# Refining an antibody against a Bacillaceae PH domain-containing protein

Target sequence: MQVTTQQIKQMLKEDEQLLATRRCSLLTYIFTFTPRPGVLAATTERLMFVGDYLIQPGELVETYDYTTIQKFRLKRGLFYPRFSLKVKGDQVQFKYLSDSQPQAFIELVNAQRKHVR

Starting antibody Fv: VH: EVQLVESGGGVVQPGRSLRLSCAASGFIFIMWAMHWVRQAPGKGLEWVAVIWFNGNYKYYADSVKGRFTISRDNSKSTLYLQMNNLRAEDTAVYYCARPLHIIVTHRHAPNTPLGYWGQGTLVTVSS VL: QSVLTQPPSVSAAPGQKVTISCSGSSSNIGSYDVSWYQQLPGTAPKLLIYDNSVRPSGIPDRFSGSKSGTSATLGITGLQTGDEADYYCGTGDSSSDTAVFGGGTKLTVL

Folding the sequences together gives this model.
Amino acid sequence: MQVTTQQIKQMLKEDEQLLATRRCSLLTYIFTFTPRPGVLAATTERLMFVGDYLIQPGELVETYDYTTIQKFRLKRGLFYPRFSLKVKGDQVQFKYLSDSQPQAFIELVNAQRKHVR
Amino acid sequence: EVQLVESGGGVVQPGRSLRLSCAASGFIFIMWAMHWVRQAPGKGLEWVAVIWFNGNYKYYADSVKGRFTISRDNSKSTLYLQMNNLRAEDTAVYYCARPLHIIVTHRHAPNTPLGYWGQGTLVTVSS
Amino acid sequence: QSVLTQPPSVSAAPGQKVTISCSGSSSNIGSYDVSWYQQLPGTAPKLLIYDNSVRPSGIPDRFSGSKSGTSATLGITGLQTGDEADYYCGTGDSSSDTAVFGGGTKLTVL
């Protein structure tokens, strides 16, 4: 089941606002090498990935506080474009659909990182 | 419905061993990190250990490191705690707990909200 | 031996407001979000608040949480006799890659 914007808003902290979303797939080999579809959400405090769910919303939620993000950029691979996120000791990638405006999302997130420092 | 049922508690003498089990149902066990938390009688909560979904990463509280081993059998949806060289201060109710969220970064496993808890099993270590 | 410090007890009358504090350090509350757990007498703990201020589904809005610096606070308004319980704060510890809890606070509703 696809996670909705309304469900994501219900997961936000008090005074936290949702700024933008991008439907994408988390690229991980932790779950039998299958990308996990969901939504990458930029808020006033953090970057969140909220996975599509099997039983109930909020099963897969990854949070990246802006202060922990070392790098957030586009990568153009041989096969597909992706958001590339570097956090302390880890690198996380998200495959996205070609019709999104990916550079605008990158700029929004990196502007938020500057604001919270 | 998420259910966690601990078993294997009992009375044992100091220096002995005991193995706890936690039977899980109502969720896809192999996708979730799992925790043990204990509570000595009349005392507060103490985090004990976490095991990552595939068993490859384990984290322990200093108080049990080297004596306790967390493990899992994903084919049986069962979490275990092997407790060796038991001491009187290990007397507690032991809870099995599941995080609120699926964890994809093993370093995050210890510091996650614990969304679901079993009813616990009592371990008494006394002469 | 609690890493996080809570008052041992608090009390208030039905309908009133109470707050429970949780004091830590830069390696725990200063680095990670705080959760709160309610333990009714004779029962297992239940997640009450996570990510400093977020209520899980089914938790009424008279429960609230906040964090400032290395301290966190649980607020309970409209106090009911059924709120008599022990309350624990919990978070991670970056210095040891572990989880830590406060010593607990017993709430009495007079």
């Amino acid at each position: 089941m696809q996670v909705t914007t309304q469900q994501i808003k219900q997961m936000l902290k008090e005074d936290e606002q949702l700024l933008a979303t991008r439907r994408c797939s988390l690229l991980t080999y932790i779950f039998t090498f299958t990308p996990r579809p969901g939504v990458l959400a930029a808020t006033t405090e953090r970057l969140m990935f909220v996975g599509d769910y099997l039983i109930q919303p909020g099963e897969l939620v990854e949070t990246y506080d802006y202060t922990t993000i070392q790098k957030f950029r586009l990568k153009r691979g041989l096969f597909y474009p992706r958001f590339s996120l570097k956090v302390k000791g880890d690198q996380v990638q998200f495959k996205y659909l070609s019709d999104s405006q990916p550079q605008a999302f990158i700029e929004l997130v990196n502007a938020q990182r500057k604001h919270v420092r | 419905e998420v259910q966690l049922v601990e078993s294997g508690g009992g009375v044992v003498q100091p220096g002995r061993s005991l193995r706890l089990s936690c039977a899980a149902s109502g969720f896809i066990f192999i996708m979730w990190a799992m925790h043990w938390v204990r509570q000595a009688p009349g005392k507060g909560l103490e985090w004990v250990a976490v095991i990552w979904f595939n068993g490859n990463y384990k984290y322990y509280a200093d108080s049990v490191k080297g004596r306790f081993t967390i493990s899992r059998d994903n084919s049986k949806s069962t979490l275990y705690l092997q407790m060796n060289n038991l001491r009187a201060e290990d007397t507690a109710v032991y809870y099995c707990a599941r995080p609120l969220h699926i964890i994809v970064t093993h370093r995050h496993a210890p510091n996650t909200p614990l969304g679901y808890w079993g009813q616990g099993t009592l371990v008494t270590v006394s002469s | 031996q609690s890493v996080l410090t809570q008052p041992p007890s608090v009390s208030a009358a039905p309908g009133q407001k109470v707050t429970i504090s949780c004091s830590g350090s830069s390696s725990n509350i200063g680095s990670y979000d705080v959760s709160w757990y309610q333990q009714l007498p004779g029962t297992a703990p239940k997640l009450l608040i996570y990510d400093n201020s977020v209520r899980p589904s089914g938790i009424p809005d008279r429960f609230s949480g906040s964090k400032s610096g290395t301290s966190a606070t649980l607020g309970i308004t409209g106090l009911q006799t059924g709120d008599e319980a022990d309350y624990y704060c919990g978070t991670g510890d970056s210095s040891s890659d572990t989880a830590v809890f406060g010593g607990g606070t017993k709430l009495t509703v007079l």

The target was a PH domain-containing protein from Bacillaceae. Every structure and binding effect described here was computed rather than measured. Residues are numbered sequentially along each chain, without an antibody numbering scheme.

At the start, heavy CDR-H3 ran along target Gly58 to Glu62, where a loop leads into a strand, and reached target Asp90. CDR-H1 and CDR-H2 covered the hydrophobic target residues Ile30 and Phe31, while the light chain faced the charged target residues Lys13, Glu14 and Arg46. Each variant was built from the best design so far, called the parent, and compared with it.

## Variant 1

In silico, heavy Ile102Tyr + light Ser94Asp sharply lowered affinity. Heavy Ile102 had made a backbone hydrogen bond with target Glu59 and rested against target Leu60, while light Ser94 had no lasting contact. The variant could not be placed reliably on the target, so contacts could not show which mutation was responsible. The parent was kept.

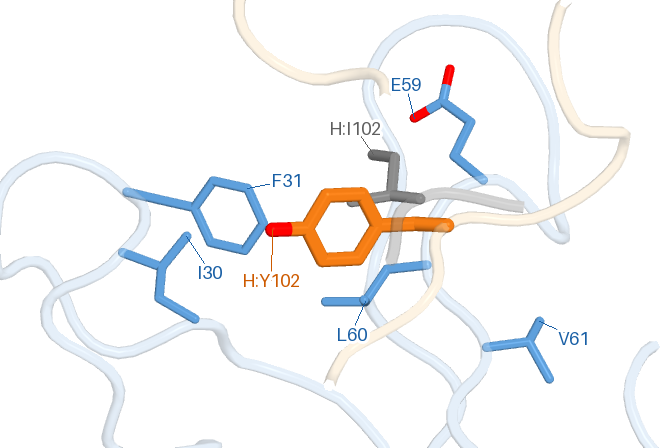
Heavy Ile102Tyr is overlaid on the parent's pose near target Glu59 and Leu60, with the old side chain gray, the new one orange and target residues blue. Throughout, dashed lines are the polar contacts of just the one model drawn; the discussion ignores those that don't recur across predictions.

## Variant 2

Heavy Ile102Pro + heavy His108Ser was predicted to render the antibody a far less potent binder. Heavy His108 had only grazed target Glu62, and no dependable pose emerged after the change. Proline lacks an amide hydrogen and restricts the backbone, so it may have disrupted the pairing of heavy 102 with target Glu59. Both mutations were dropped.

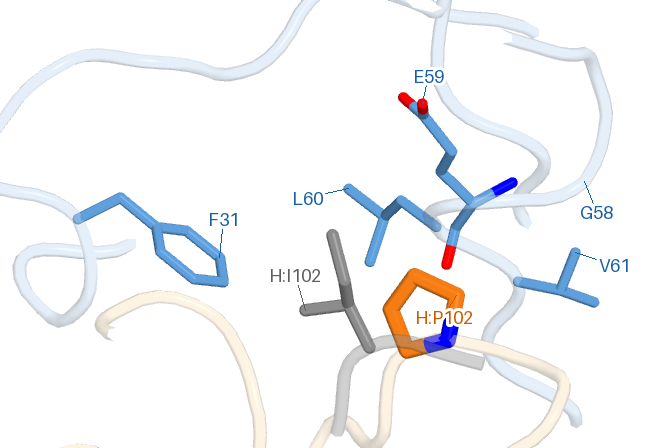
Heavy Ile102Pro is overlaid on the parent's pose beside target Gly58, Glu59 and Leu60.

## Variant 3

When the antibody took on heavy Ile28Met + heavy Trp52Arg, its predicted engagement was enhanced, and this became the parent. Heavy Ile28 had brushed target Leu54 and heavy Trp52 had leaned on target Ile30, but neither replacement made a steady contact.

Elsewhere, heavy His106 met target Tyr29, and heavy Arg107 traded its salt bridge with target Asp90 for a hydrogen bond to the backbone of target Thr63. Local contacts did not explain the gain, which may have come from CDR-H3 settling differently.

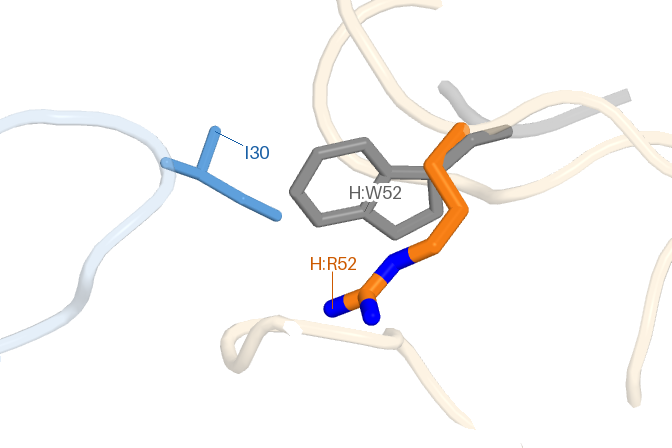
Heavy Trp52Arg is shown with target Ile30.

## Variant 4

With heavy Phe53Tyr + light Ser53Lys in place, the modelled antibody fell far short of the parent and was discarded. Heavy Phe53 had touched target Ile30, and light Ser53 had hydrogen-bonded to the backbone of target Glu14. The new pose was uncertain. A hydroxyl may have suited the hydrophobic patch poorly, or lysine may have been repelled by target Lys13.

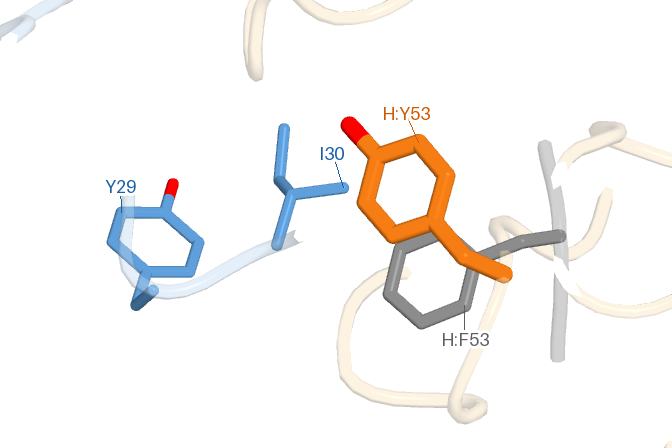
Heavy Phe53Tyr is shown beside target Tyr29 and Ile30.

## Variant 5

Heavy Thr105Ile + light Asp33Trp greatly reduced computed affinity, so the parent stayed. Heavy Thr105 had hydrogen-bonded to target Glu62 and touched target Val92, while light Asp33 had formed a salt bridge with target Lys13. No trustworthy pose was found, but neither new side chain could reproduce its predecessor's polar interaction, a plausible cause of the loss.

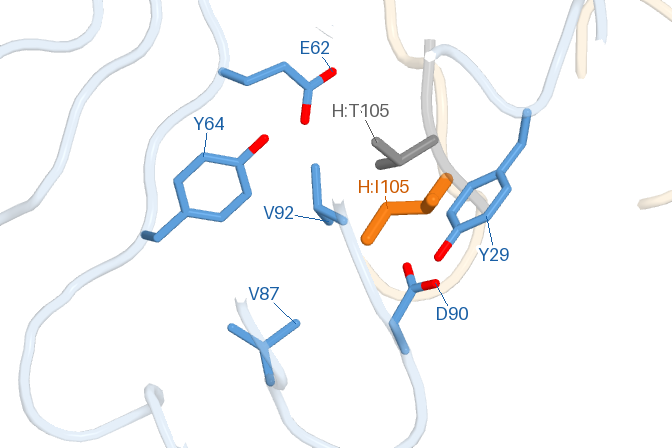
Heavy Thr105Ile is overlaid on the parent's pose among target Glu62, Asp90 and Val92.

## Variant 6

Heavy Met28Ile + heavy Met31Trp made the antibody a more potent binder in the prediction, and both were carried forward. Heavy Met31 had contacted target Phe31 and Arg36. Tryptophan kept both and added target Leu54, which the restored heavy Ile28 also brushed. Heavy Ile102 gained contact with target Phe31.

A broad indole ring can lie against aromatic, aliphatic and arginine side chains, so it probably suited this mixed surface, although its effect was not separated from the reversion.

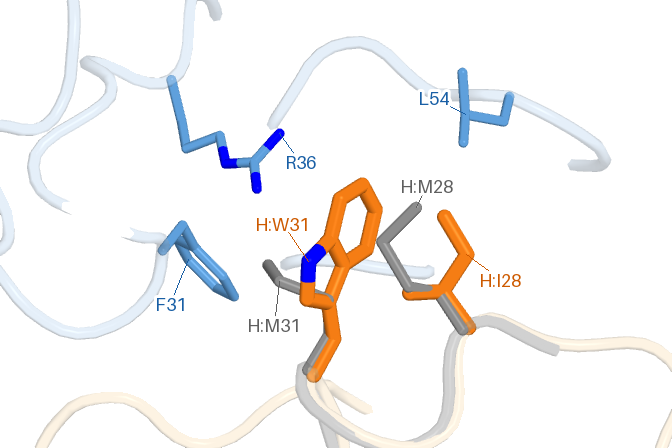
Heavy Met28Ile + heavy Met31Trp is shown with target Phe31, Arg36 and Leu54.

## Variant 7

Once the antibody acquired heavy Ile102Tyr + heavy His108Leu, its modelled engagement improved, giving a new parent. Heavy Tyr102 gave up isoleucine's contact with target Phe31, kept those with target Glu59 and Leu60, and extended the backbone pairing to target Val61. Heavy Ile30 and Phe53 now met target Phe31, and heavy Ile103 replaced heavy Val104 against target Glu62. Heavy 108 had no steady contact before or after.

The longer pairing may have seated the loop better. The same tyrosine had been in the much poorer variant 1, which suggests that the accompanying mutation or the background mattered.

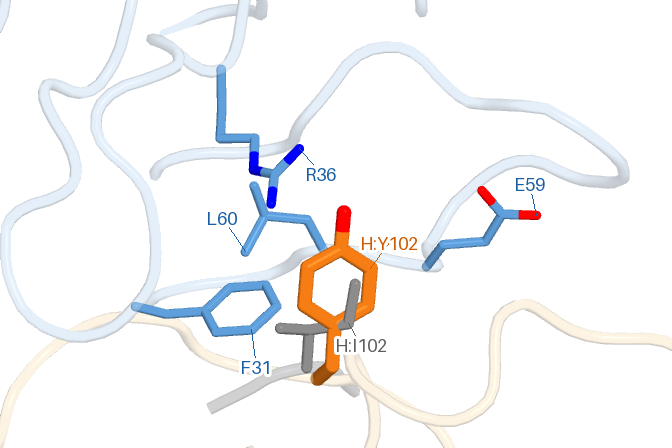
Heavy Ile102Tyr is shown with target Phe31, Arg36, Glu59 and Leu60.

## Variant 8

Carrying heavy Tyr102Val + light Asn52Asp, the antibody was predicted to underperform the parent badly. Light Asn52 had only skimmed target Lys13, and aspartate made a salt bridge there. However, heavy Val102 lost the backbone bond to target Val61, and other heavy-chain contacts with target Phe31 and Leu54 disappeared. These losses apparently outweighed the new charge pair, and the parent was retained.

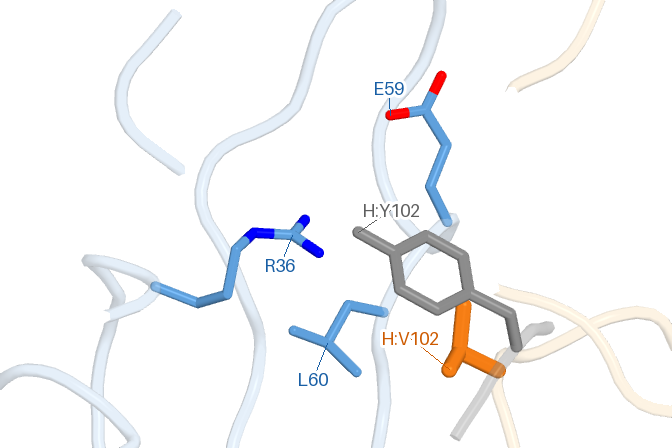
Heavy Tyr102Val is shown near target Arg36, Glu59 and Leu60.

## Variant 9

In silico, heavy Leu100Phe + light Asp51Lys cut affinity steeply and was set aside. Heavy Leu100 had made only glancing contact with target Gly58 and Glu59, whereas light Asp51 had touched target Lys13 and formed a salt bridge with target Arg46. The new pose was unresolved, but charge reversal beside two basic residues was a likely liability.

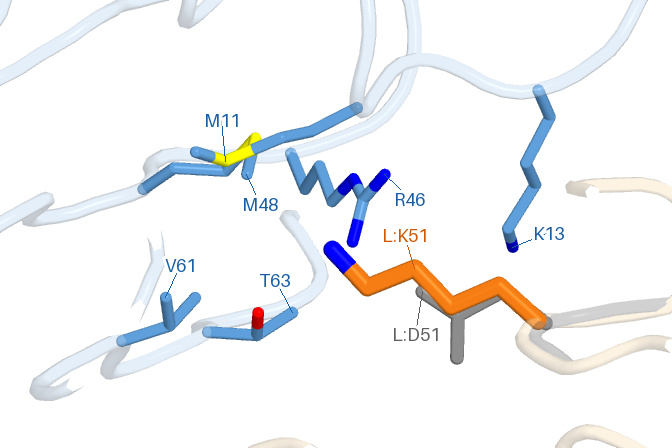
Light Asp51Lys is overlaid on the parent's pose near target Lys13 and Arg46.

## Variant 10

Heavy Arg52Phe + light Ser53Glu rendered predicted binding much weaker, and neither was kept. Phenylalanine settled against target Ile30, which arginine had hardly reached. Light Glu53 preserved serine's bond to the backbone of target Glu14 and touched target Lys13, but brought its charge close to that of target Glu14.

Repulsion may have contributed, along with lost heavy-chain contacts at target Phe31, Gly58 and Leu60. The return of heavy Arg107's salt bridge to target Asp90 did not compensate.

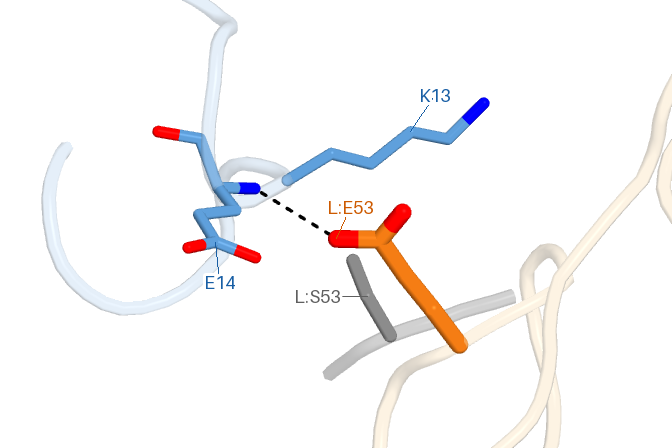
Light Ser53Glu is shown with target Lys13 and Glu14.

## Variant 11

When the antibody took on heavy His106Pro + heavy Arg107His, its computed engagement strengthened, and the pair was adopted. Heavy His106 had touched target Tyr29 and Ile30 and hydrogen-bonded to target Asp90, which proline merely grazed. Heavy His107, replacing a loosely engaged arginine, took over both backbone and side-chain bonding to that aspartate.

Heavy Val104 also shifted from target Leu60 to target Ile30 and Phe31. Proline may have stiffened the loop in a shape that presented histidine well, though neither mutation was tested alone.

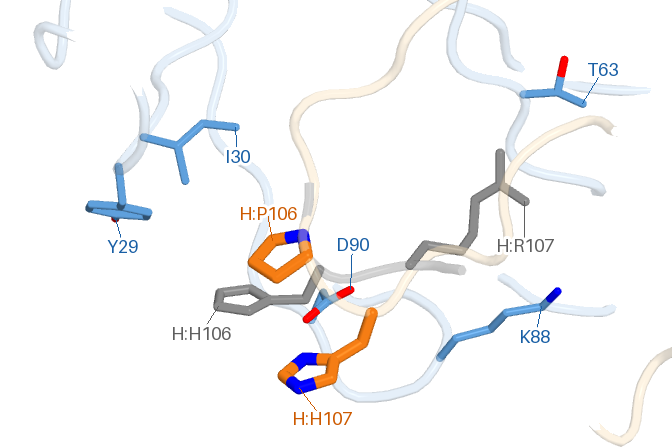
Heavy His106Pro + heavy Arg107His is shown with target Tyr29, Ile30 and Asp90.

## Variant 12

With heavy Tyr102Asn + light Val54Tyr in place, predicted binding lagged far behind the parent, which stayed. Heavy Tyr102 had lain along target Glu59 to Val61, and light Val54 against target Met11 and Lys13. Without a credible new pose, lost packing at the first site and crowding at the second were only possibilities.

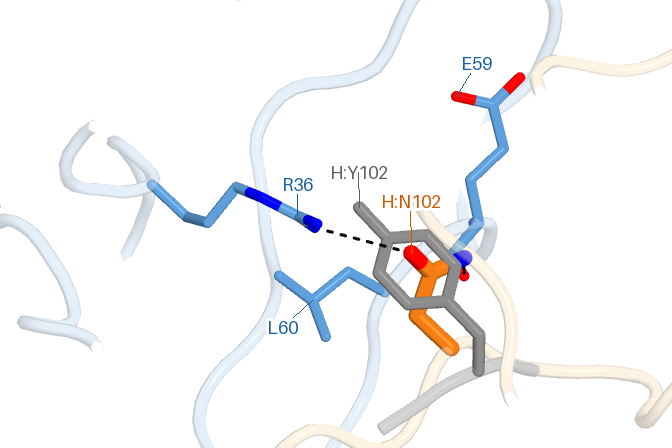
Heavy Tyr102Asn is shown beside target Arg36, Glu59 and Leu60.

## Variant 13

Heavy Trp31Glu + heavy Ile103Thr lowered computed affinity severely and was rejected. Heavy Trp31 had spanned target Phe31, Arg36 and Leu54, and heavy Ile103 had rested on target Glu62. The variant had no reliable pose. Both replacements were smaller and more polar, so they may have removed useful packing surface.

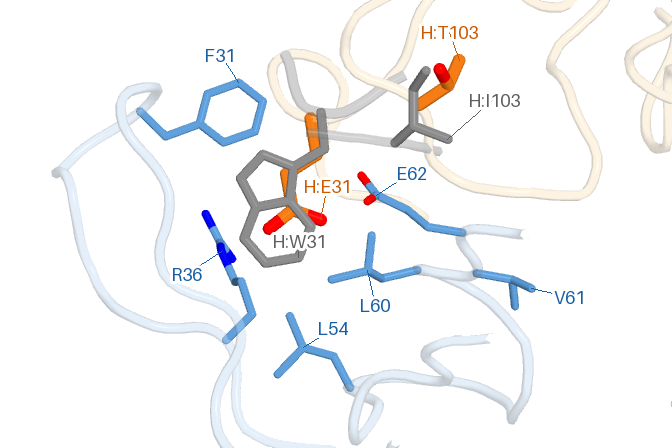
Heavy Trp31Glu + heavy Ile103Thr is overlaid on the parent's pose near target Phe31, Arg36, Leu54 and Glu62.

## Variant 14

Light Asn52Gly + light Val54Thr left the modelled antibody far less potent at binding, so the parent stood. Glycine lost asparagine's faint contact with target Lys13, and threonine only skimmed target Met11 and Lys13, where valine had sat snugly.

Farther away, heavy Tyr102 lost its bond to target Val61, and heavy Trp31 exchanged target Phe31 for target Phe33. Small light-chain changes may thus have shifted the whole Fv.

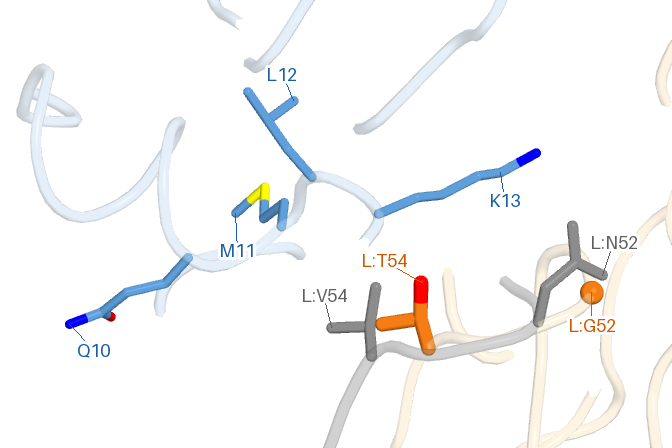
Light Asn52Gly + light Val54Thr is shown with target Met11 and Lys13.

## Variant 15

On taking heavy Tyr102Gln + heavy His107Asn, the antibody's predicted engagement was greatly impaired, and both were dropped. Heavy Asn107 kept histidine's bonds to target Asp90 and added one to the backbone of target Lys88. Heavy Gln102 gained a hydrogen bond to target Arg36 but lost the pairing with target Val61.

Heavy Trp31 also left target Arg36, and heavy Val104 left target Ile30. The added hydrogen bonds were apparently worth less than what was lost.

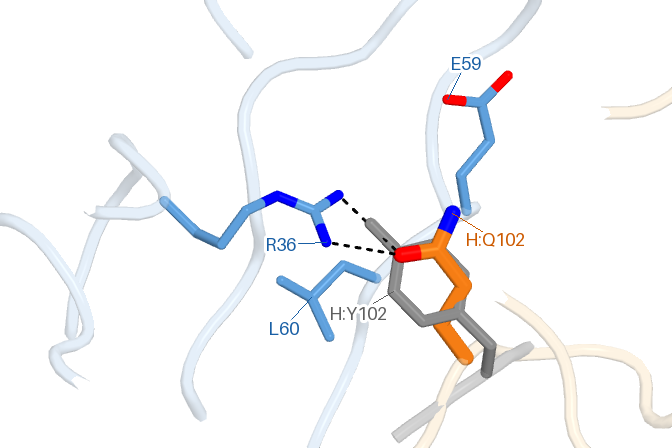
Heavy Tyr102Gln is shown with target Arg36, Glu59 and Leu60.

## Variant 16

With heavy Tyr102Val + heavy Thr105Leu, the antibody was predicted to bind much more weakly than the parent, which was kept. Leucine added contacts with target Tyr64 and Val87 but forfeited threonine's side-chain hydrogen bond to target Glu62.

Valine touched target Phe31 yet again lacked the bond to target Val61. As in variant 8, heavy Ile28 left target Leu54 and heavy Phe53 left target Phe31. That repetition pointed toward valine without isolating it.

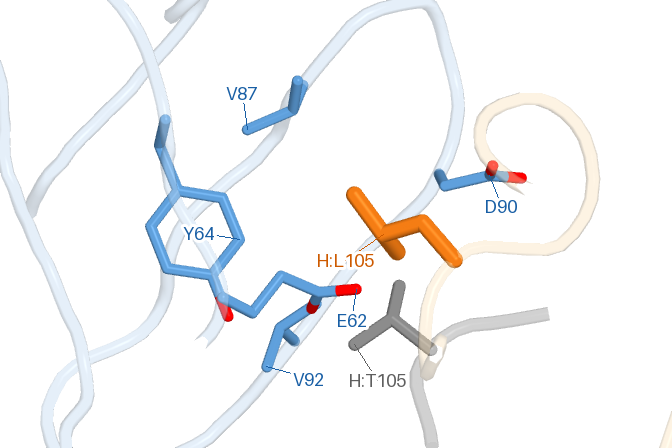
Heavy Thr105Leu is shown among target Glu62, Tyr64, Val87 and Val92.

## The final design

The best design was variant 11: VH: EVQLVESGGGVVQPGRSLRLSCAASGFIFIWWAMHWVRQAPGKGLEWVAVIRFNGNYKYYADSVKGRFTISRDNSKSTLYLQMNNLRAEDTAVYYCARPLHYIVTPHLAPNTPLGYWGQGTLVTVSS VL: QSVLTQPPSVSAAPGQKVTISCSGSSSNIGSYDVSWYQQLPGTAPKLLIYDNSVRPSGIPDRFSGSKSGTSATLGITGLQTGDEADYYCGTGDSSSDTAVFGGGTKLTVL

It carried heavy Met31Trp + Trp52Arg + Ile102Tyr + His106Pro + Arg107His + His108Leu, with the light chain unchanged. It was predicted to bind far better than the starting antibody, and its interface was modelled with confidence.

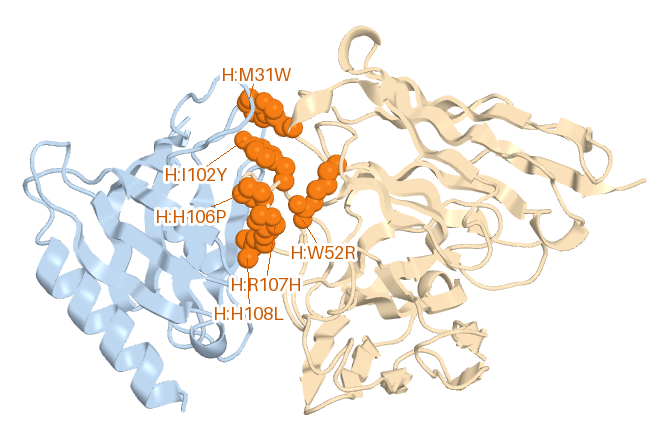
The final complex is shown with the target pale blue, the antibody pale orange and side chains that differ from the start as orange spheres.

## What this target wants from a binder

Because mutations came in pairs, preferences at single positions remain inferences. The predictions favored a CDR-H3 that paired its backbone with target Glu59 and Val61, and of the residues tried at heavy 102, only tyrosine showed both bonds. Further along, they favored hydrophobic heavy Val104 against target Leu26, Ile30 and Phe31, a small hydroxyl side chain at heavy 105 for target Glu62, and heavy Pro106 followed by a histidine bonded to target Asp90.

Beside this loop, the favored design had a large aromatic at heavy 31 covering target Phe31, Arg36 and Leu54, with heavy Phe53 on target Ile30 and Phe31. Its light chain retained acidic Asp33 and Asp51 for target Lys13 and Arg46. Small, neutral light Ser53 bonded to the backbone of target Glu14, and compact, nonpolar light Val54 lay against target Met11.

The predictions disfavored variants that removed those light-chain acids, put a charge at light 53, or replaced heavy Trp31, Tyr102 or Thr105 or light Val54. An extra salt bridge, hydrogen bond or hydrophobic contact never rescued a variant that had lost the backbone pairing with target Val61.